Researcher: The target is the HutD protein from Pectinatus: MSAKIISAAECPVAEWGGGTTTQLYIWPHNSQYKDRSFKLRLSSATVTTNVSQFTELTGIDRILMSLDNVITLIHNGQETIKLMPFTAHFFDGADKTISYGCCTDFNVMLKHGAYKNAELFTDDSKNFVLETDCDYFIYVVAGKYKIVDGCKELTLCAGKLLHLDGHSASTVISTVESAKIVICKIEW

The starting minibinder is: LEELIEELRDFADTLASDFRFRFRRLREGGASSEELQQLAESLRRVVHSRFDQFEEYARARLSDEEEAQQLQALIDQAKAAVLELVDRLAAEN

A model of the two together, with the target as the first chain:
């Protein structure tokens, strides 16, 4: 199992008129958000304005989760979504989306057609089964998260992103100390 | 109770929106019947999991057993409606 830890405090931060966005992960690693050359981008934003409009991202599928507050999204002036915290919402990046409410969020951007399936969820299970051909990203929102992979122990504080990849067989990871986490699973 | 009923509606509406999007994108990509059925099976599992989570959330917030049973009936109805939507979306042309 290959495990990499990414610290949000060391990640690039973009300031915009209604908040900040921290880019936690981008793949391919040499790709860029501005030219849409990525296949996967993970980010967390702090939205400090009560009303904001999302950048329209043609060809990108999005998954959004609020990490603290209820927010309301309006897509294309027609569809209204009241999004509860820690609930994943899938939508078209090309939508004209207006967001109401301040929050901290977790955002997954995926190039349409570049993946088979994606999930974003919370989990307090004692054991994780890591499937072959999947990437798992675990973001610690609050608390101290401890896991064991056989005899190897990993401890992550809030603001850490754990990337698990590169395995050829199912692996079981045991949770020793649970925390408030968000899990992104990508099947390619 | 009334607040939880409204939350149930919002919860179910979000699932419906997500599922319509997922099927639309898969069809735009030229999905086969088998791929559409695979998505439907995956989404049925999501429905069961998400409604189990909502049931736990709701039960923690209701102490009156009669109100809990009333809400459970509404949850069951909403779950059935969302499952029917998945079946309908998988069958659309």
């Amino acid at each position: 199992m290959s495990a990499k830890i990414i610290s949000a405090a060391e990640c690039p931060v973009a300031e915009w008129g209604g908040g900040t966005t921290t880019q936690l992960y981008i793949w391919p690693h040499n790709s860029q958000y501005k030219d849409r050359s990525f296949k996967l981008r993970l980010s967390s934003a702090t939205v400090t304005t009560n009303v904001s409009q999302f950048t329209e991202l043609t060809g990108i599928d999005r998954i959004l989760m609020s990490l603290d507050n209820v927010i309301t999204l309006i897509h294309n002036g027609q569809e209204t979504i009241k999004l509860m915290p820690f609930t994943a919402h899938f939508f078209d990046g090309a939508d004209k989306t207006i967001s109401y409410g301040c929050c901290t969020d977790f955002n997954v951007m995926l190039k349409h057609g570049a993946y088979k399936n994606a999930e974003l969820f919370t989990d307090d299970s004692k054991n994780f089964v890591l499937e072959t051909d999947c990437d798992y990203f675990i973001y610690v929102v609050a608390g101290k998260y401890k896991i064991v992979d056989g005899c190897k122990e990993l401890t992550l504080c809030a603001g850490k992103l754990l990337h698990l990849d590169g395995h050829s067989a199912s692996t079981v990871i045991s949770t020793v100390e649970s925390a408030k986490i968000v899990i992104c699973k990508i099947e390619w | 109770l009334e607040e939880l009923i409204e939350e149930l509606r919002d919860f179910a509406d979000t699932l419906a929106s997500d599922f319509r999007f997922r099927f639309r994108r898969l069809r735009e990509g030229g999905a086969s019947s088998e791929e559409l059925q695979q998505l439907a099976e995956s989404l049925r599992r999501v429905v069961h999991s998400r409604f189990d989570q909502f049931e736990e959330y709701a039960r923690a917030r209701l102490s009156d057993e009669e109100e809990a049973q009333q809400l459970q009936a509404l949850i069951d109805q909403a779950k059935a409606a969302v499952l029917e939507l998945v079946d309908r979306l998988a069958a659309e042309n």

Modeller: All structures and binding outcomes here are computed, with no experiments behind them.

Researcher: Which way does binder Arg22 to Ala shift predicted affinity?

Modeller: Downward. On the binder's first helix, Arg22 rests against target Phe90 and hydrogen-bonds to target Asn117. Alanine is probably too short for either, and the variant has no reliable pose.

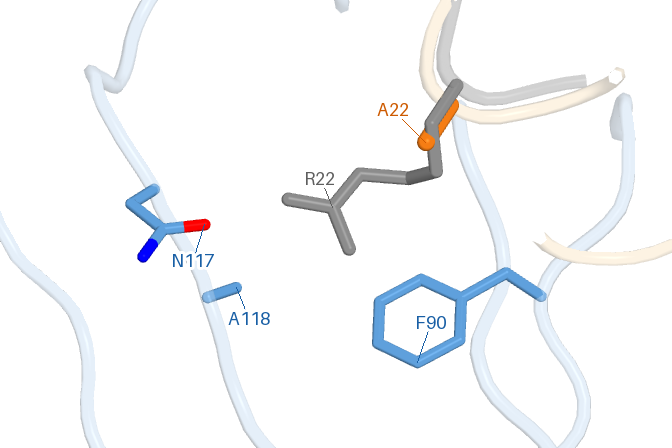
Arg22 to Ala, overlaid on the earlier pose, with the old side chain gray, the new orange, and target Phe90, Asn117 and Ala118 blue. Only one of the repeated predictions is pictured each time, with dashes for its possible hydrogen bonds; some don't hold up in repeat predictions, and the text doesn't count them.

Researcher: Is Arg22 to Gln an upgrade or a downgrade?

Modeller: Neither; a predicted sideways move, so it is not kept. Glutamine loses the bond to target Asn117 but still meets Phe90, suggesting that a long polar side chain can suffice.

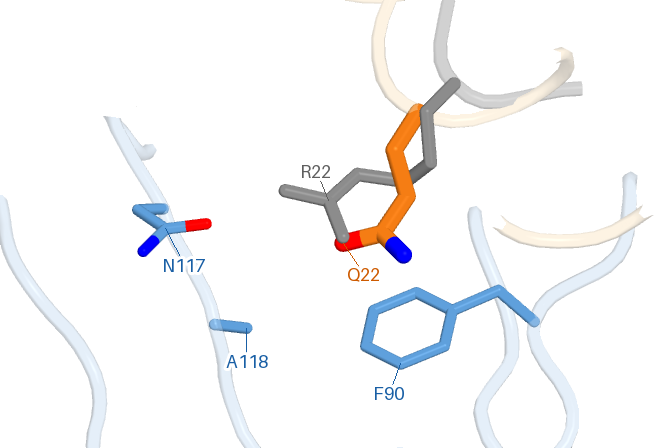
Arg22 to Gln beside target Phe90, Asn117 and Ala118.

Researcher: Should I expect Asp10 to Val with Tyr57 to Lys to change binding?

Modeller: Expect little change; neither swap is kept. Position 10 loses its salt bridge to target Lys82, though valine lies against Lys82 and Met84. On the second helix, Lys57 replaces a faint touch on target Met84 with a like charge near target Lys180.

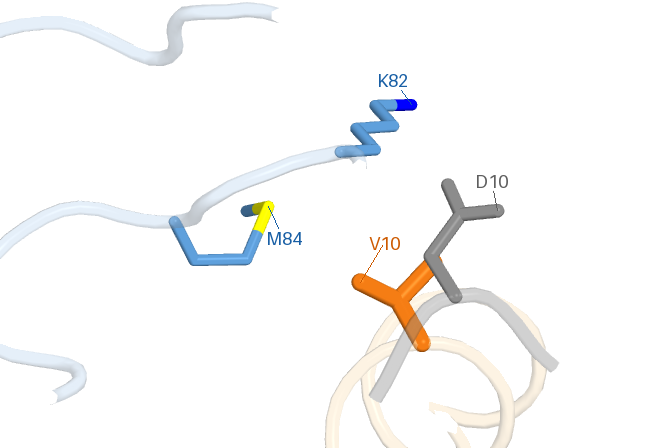
Asp10 to Val beside target Lys82 and Met84.

Researcher: Does Glu7 to Leu with Arg22 to Met hurt binding?

Modeller: Yes, predicted binding suffers, and no dependable pose emerges. Glu7 only grazes target Met84, so losing the polar end of Arg22 is the likelier cause, though the swaps are not separated.

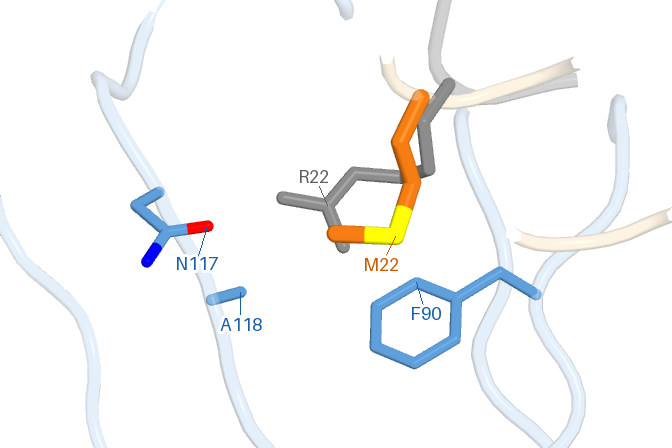
Arg22 to Met beside target Phe90, Asn117 and Ala118.

Researcher: Does Ser42 to Arg with Glu56 to Arg impair binding?

Modeller: No, predicted binding improves greatly, making this the running best. Ser42 hardly reaches target Asn117, and Glu56 has no stable partner. Now Arg42 leans on Asn117 and forms a salt bridge with target Glu187, while Arg56 pairs with target Asp124. The second helix thus complements two acidic groups, though neither swap can be credited alone.

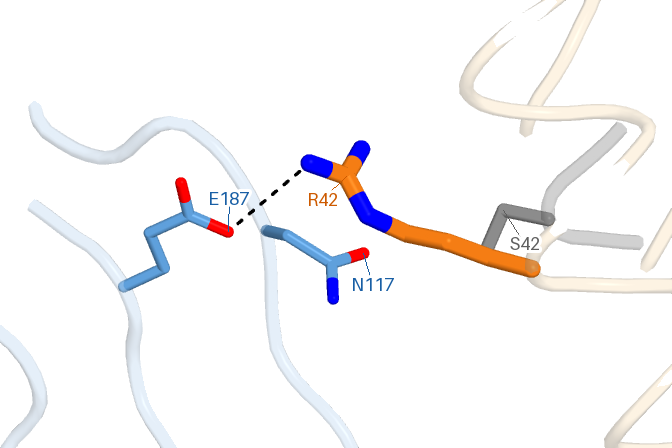
Ser42 to Arg beside target Asn117 and Glu187.

Researcher: Which way does Leu4 to Val shift affinity?

Modeller: Upward, by prediction, so it joins the running best. Neither side chain holds a target contact. Binder Arg50 gains contact with target Phe121 and binder Asp10 loses its bridge to target Lys82, but these shifts do not clearly explain the gain.

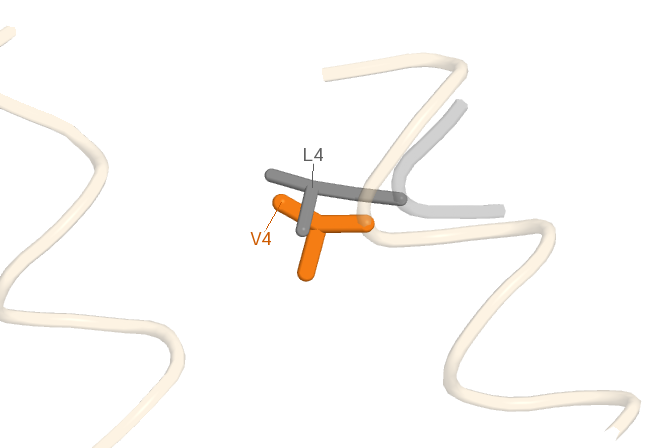
Leu4 to Val, with no target residue close enough to draw.

Researcher: Is Asp13 to Asn with Arg45 to Gly an upgrade or a downgrade?

Modeller: A predicted upgrade, and both carry forward. Neither original residue steadily engages the target, nor does Gly45, while Asn13 just brushes target Thr80 and Ile81. Binder Arg22 gains a salt bridge to target Glu119, so the benefit may be indirect.

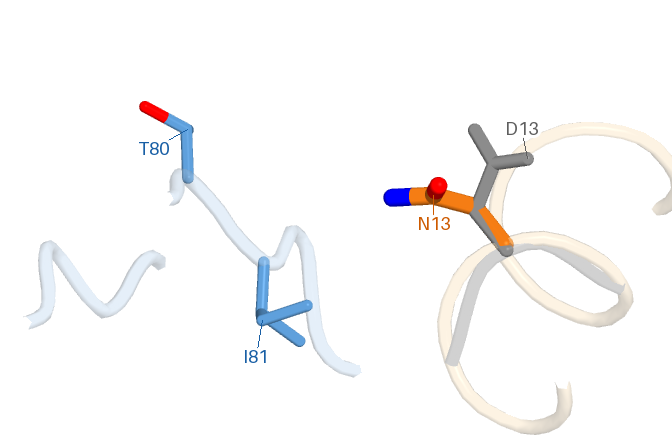
Asp13 to Asn beside target Thr80 and Ile81.

Researcher: Should Arg22 to Ile with Gln53 to Ser leave binding intact, or change it?

Modeller: Expect a change for the worse. Isoleucine still meets target Phe90 but cannot bond with Asn117 or Glu119. The shorter serine loses Gln53's hydrogen bond to the backbone of target Thr122. Either loss could matter.

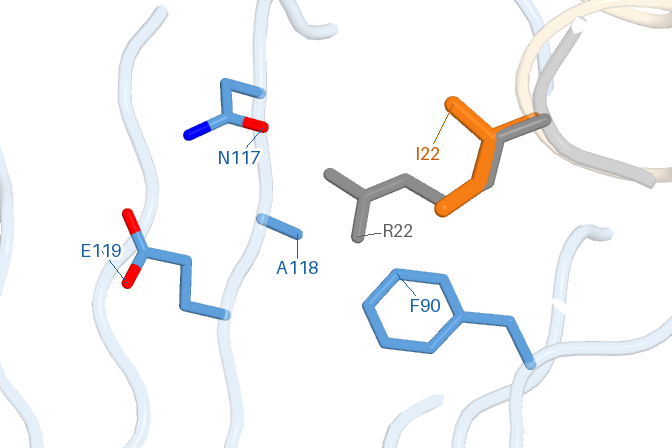
Arg22 to Ile beside target Phe90, Asn117 and Glu119.

Researcher: Does Arg56 to Ala hurt binding?

Modeller: Yes, it hurts modelled binding. In the running best, Arg56 only skims target Asp124, and alanine has no lasting contact. Opposite charges attract even without tight contact, which may explain the cost.

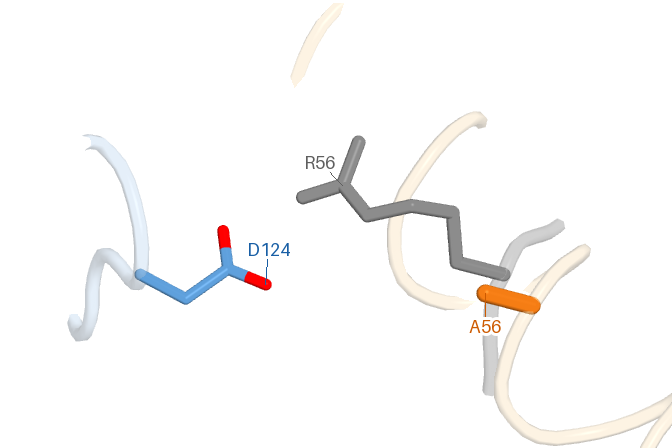
Arg56 to Ala near target Asp124.

Researcher: Does Arg25 to Lys impair binding?

Modeller: Yes, predicted binding is impaired. Arg25, on the first helix, bridges target Asp61 and Asp92 while resting against His112. Lysine keeps the latter two but loses Asp61. Arginine's broad, forked tip seems better suited to spanning both acids.

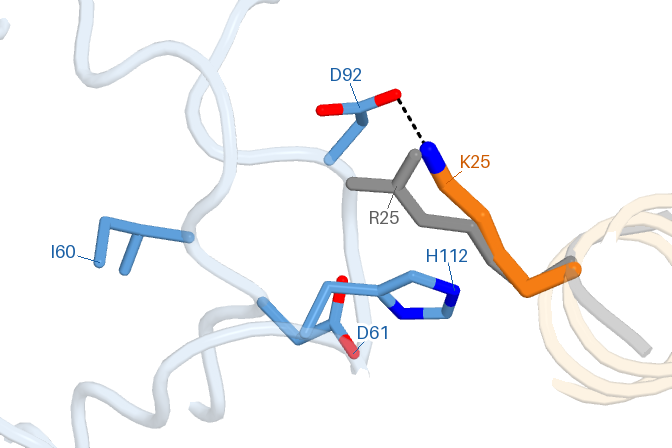
Arg25 to Lys beside target Asp61, Asp92 and His112.

Researcher: In which direction does Ser17 to Gly move affinity?

Modeller: Sharply downward, by prediction. The serine's hydrogen bond to target Glu79 disappears, as does binder Arg22's bridge to target Glu119. Glycine has no hydroxyl to offer and may also loosen the first helix.

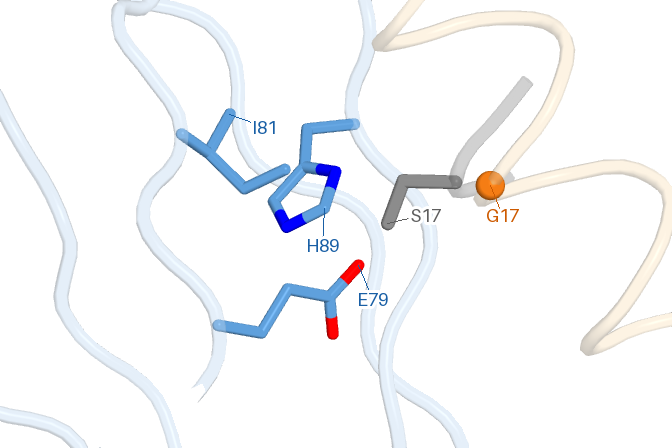
Ser17 to Gly beside target Glu79, Ile81 and His89.

Researcher: Is Phe21 to Leu with Arg22 to Ile an upgrade or a downgrade?

Modeller: A large predicted downgrade. Phe21's ring spreads over target Asp61, Phe90, Phe91 and Asp92, whereas the smaller leucine misses Asp61. Ile22 again loses the polar links to target Asn117 and Glu119, so both swaps may contribute.

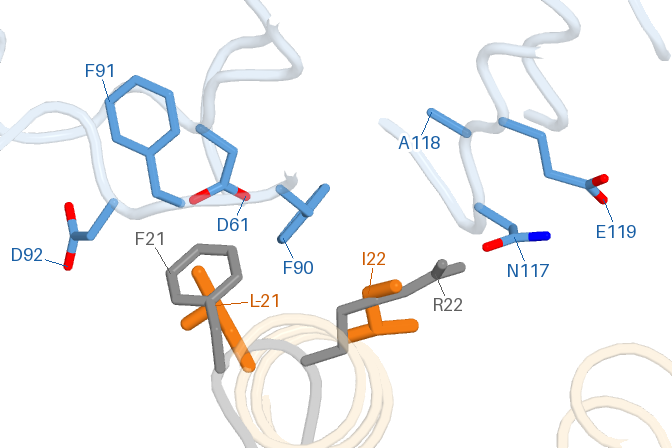
Phe21 to Leu and Arg22 to Ile beside target Asp61, Phe90, Phe91, Asp92, Asn117 and Glu119.

Researcher: Should I expect Asp18 to Leu to leave binding intact?

Modeller: No, expect it to be far worse. Asp18 sits against target His89 and Phe90, hydrogen-bonding to the histidine and to Phe90's backbone. Leucine's side chain can make neither bond, which may be why the variant cannot be placed reliably.

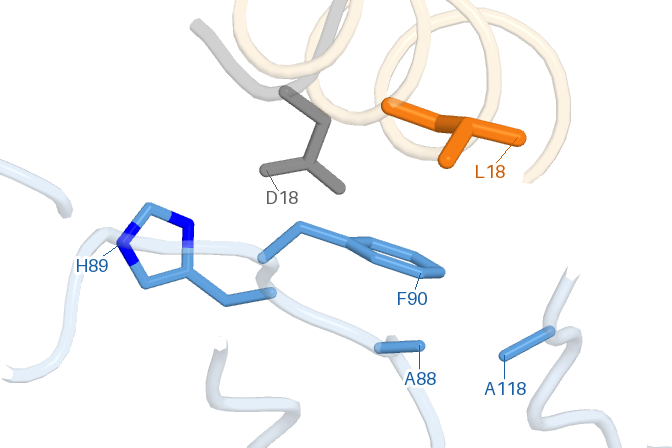
Asp18 to Leu beside target Ala88, His89 and Phe90.

Researcher: Does Arg25 to His hurt binding?

Modeller: Yes, predicted binding falls steeply. Histidine meets target Tyr115 and the Lys116 backbone instead of bridging Asp61 and Asp92, and binder Thr14, Arg22 and Arg42 also lose contacts. Shorter and mostly neutral, it probably suits those acids even less than lysine does.

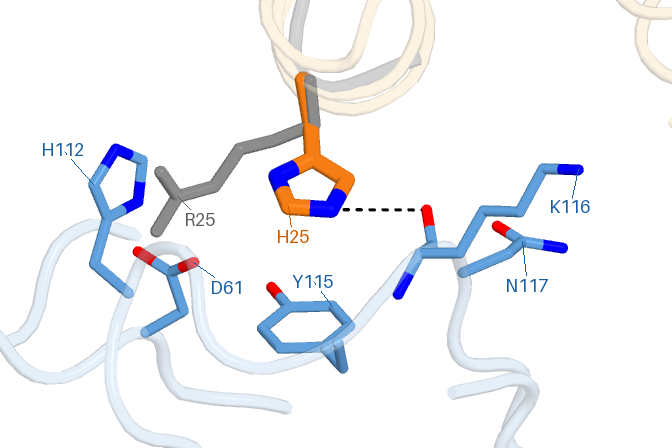
Arg25 to His, with the old binder overlaid on the new pose, near target Asp61, His112, Tyr115 and Lys116.

Researcher: Does Arg56 to Glu impair binding?

Modeller: Yes, computed binding weakens. The light touch on target Asp124 goes, along with binder Gln53's bond to target Thr122. Glutamate may be repelled by Asp124, but alanine also does worse, pointing to the missing positive charge.

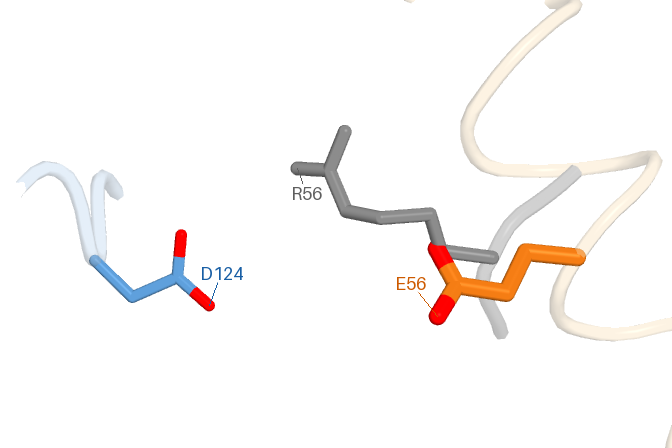
Arg56 to Glu near target Asp124.

Researcher: Which way does Arg22 to Leu with Arg50 to Val shift affinity?

Modeller: Predicted affinity drops a long way, with no trustworthy pose. In the running best, both arginines pair with target Glu119, and Arg50 also bonds to the backbone of target Leu120. Hydrocarbon side chains cannot supply those links, a plausible cause, though each swap's share is unknown.

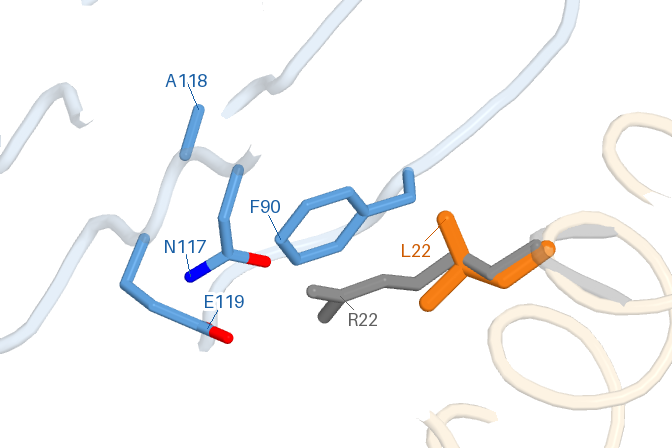
Arg22 to Leu, overlaid on the earlier pose, beside target Phe90, Asn117 and Glu119.

Researcher: Is Asp18 to Asn an upgrade or a downgrade?

Modeller: A predicted upgrade, and it joins the running best. Asparagine keeps the contacts with target His89 and Phe90 and adds a hydrogen bond to the Ala88 backbone, while binder Thr14 gains contact with target Thr87. Unlike aspartate, the amide can donate as well as accept hydrogen bonds, which probably suits this stretch of backbone.

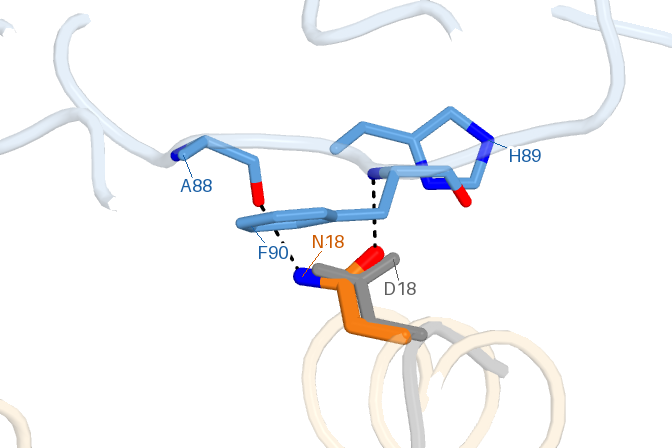
Asp18 to Asn beside target Ala88, His89 and Phe90.

Researcher: Should Glu7 to Ala leave binding intact, or change it?

Modeller: Expect it to stay intact; the swap is not kept. Both side chains rest against target Met84, suggesting that this contact needs no charge.

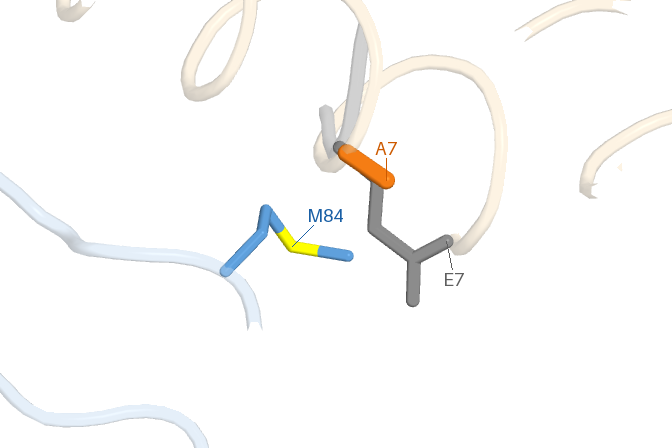
Glu7 to Ala beside target Met84.

Researcher: Which design is best overall?

Modeller: The one carrying Leu4 to Val, Asp13 to Asn, Asp18 to Asn, Ser42 to Arg, Arg45 to Gly and Glu56 to Arg. It has a confidently modelled interface and is predicted to bind far better than the start: LEEVIEELRDFANTLASNFRFRFRRLREGGASSEELQQLAERLRGVVHSRFDQFERYARARLSDEEEAQQLQALIDQAKAAVLELVDRLAAEN

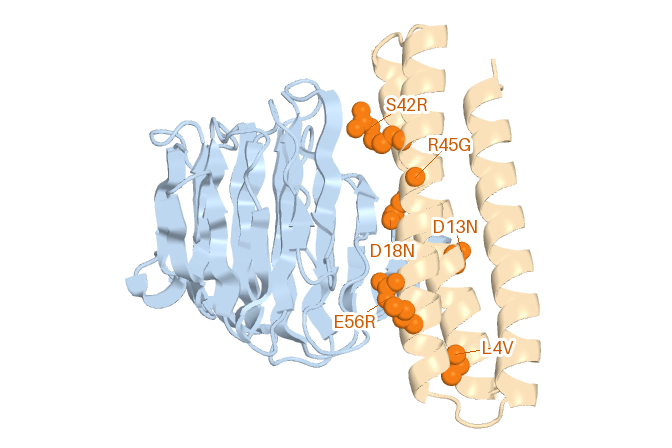
The final complex, with the target pale blue, the binder pale orange and side chains changed from the start as orange spheres.

Researcher: What does this target want from a binder?

Modeller: The predictions favor a first helix with an aromatic ring among well-matched polar groups. Binder Phe21 covers target Phe90 and Phe91, Ser17 offers a hydroxyl to target Glu79, and Asn18 offers an amide to target His89 and the neighboring backbone. Arg25 spans target Asp61 and Asp92, and position 22 suits a long polar residue, with arginine reaching target Glu119.

On the second helix, they favor arginines at 42 and 56, facing target Glu187 and Asp124. Binder Arg50 and Gln53 also look worth keeping, though they, like positions 21 and 42, change only in paired swaps. Positions 7 and 10 appear tolerant. The predictions argue against glycine at 17, leucine at 18, nonpolar residues at 22, lysine or histidine at 25, and removing the positive charge at 56.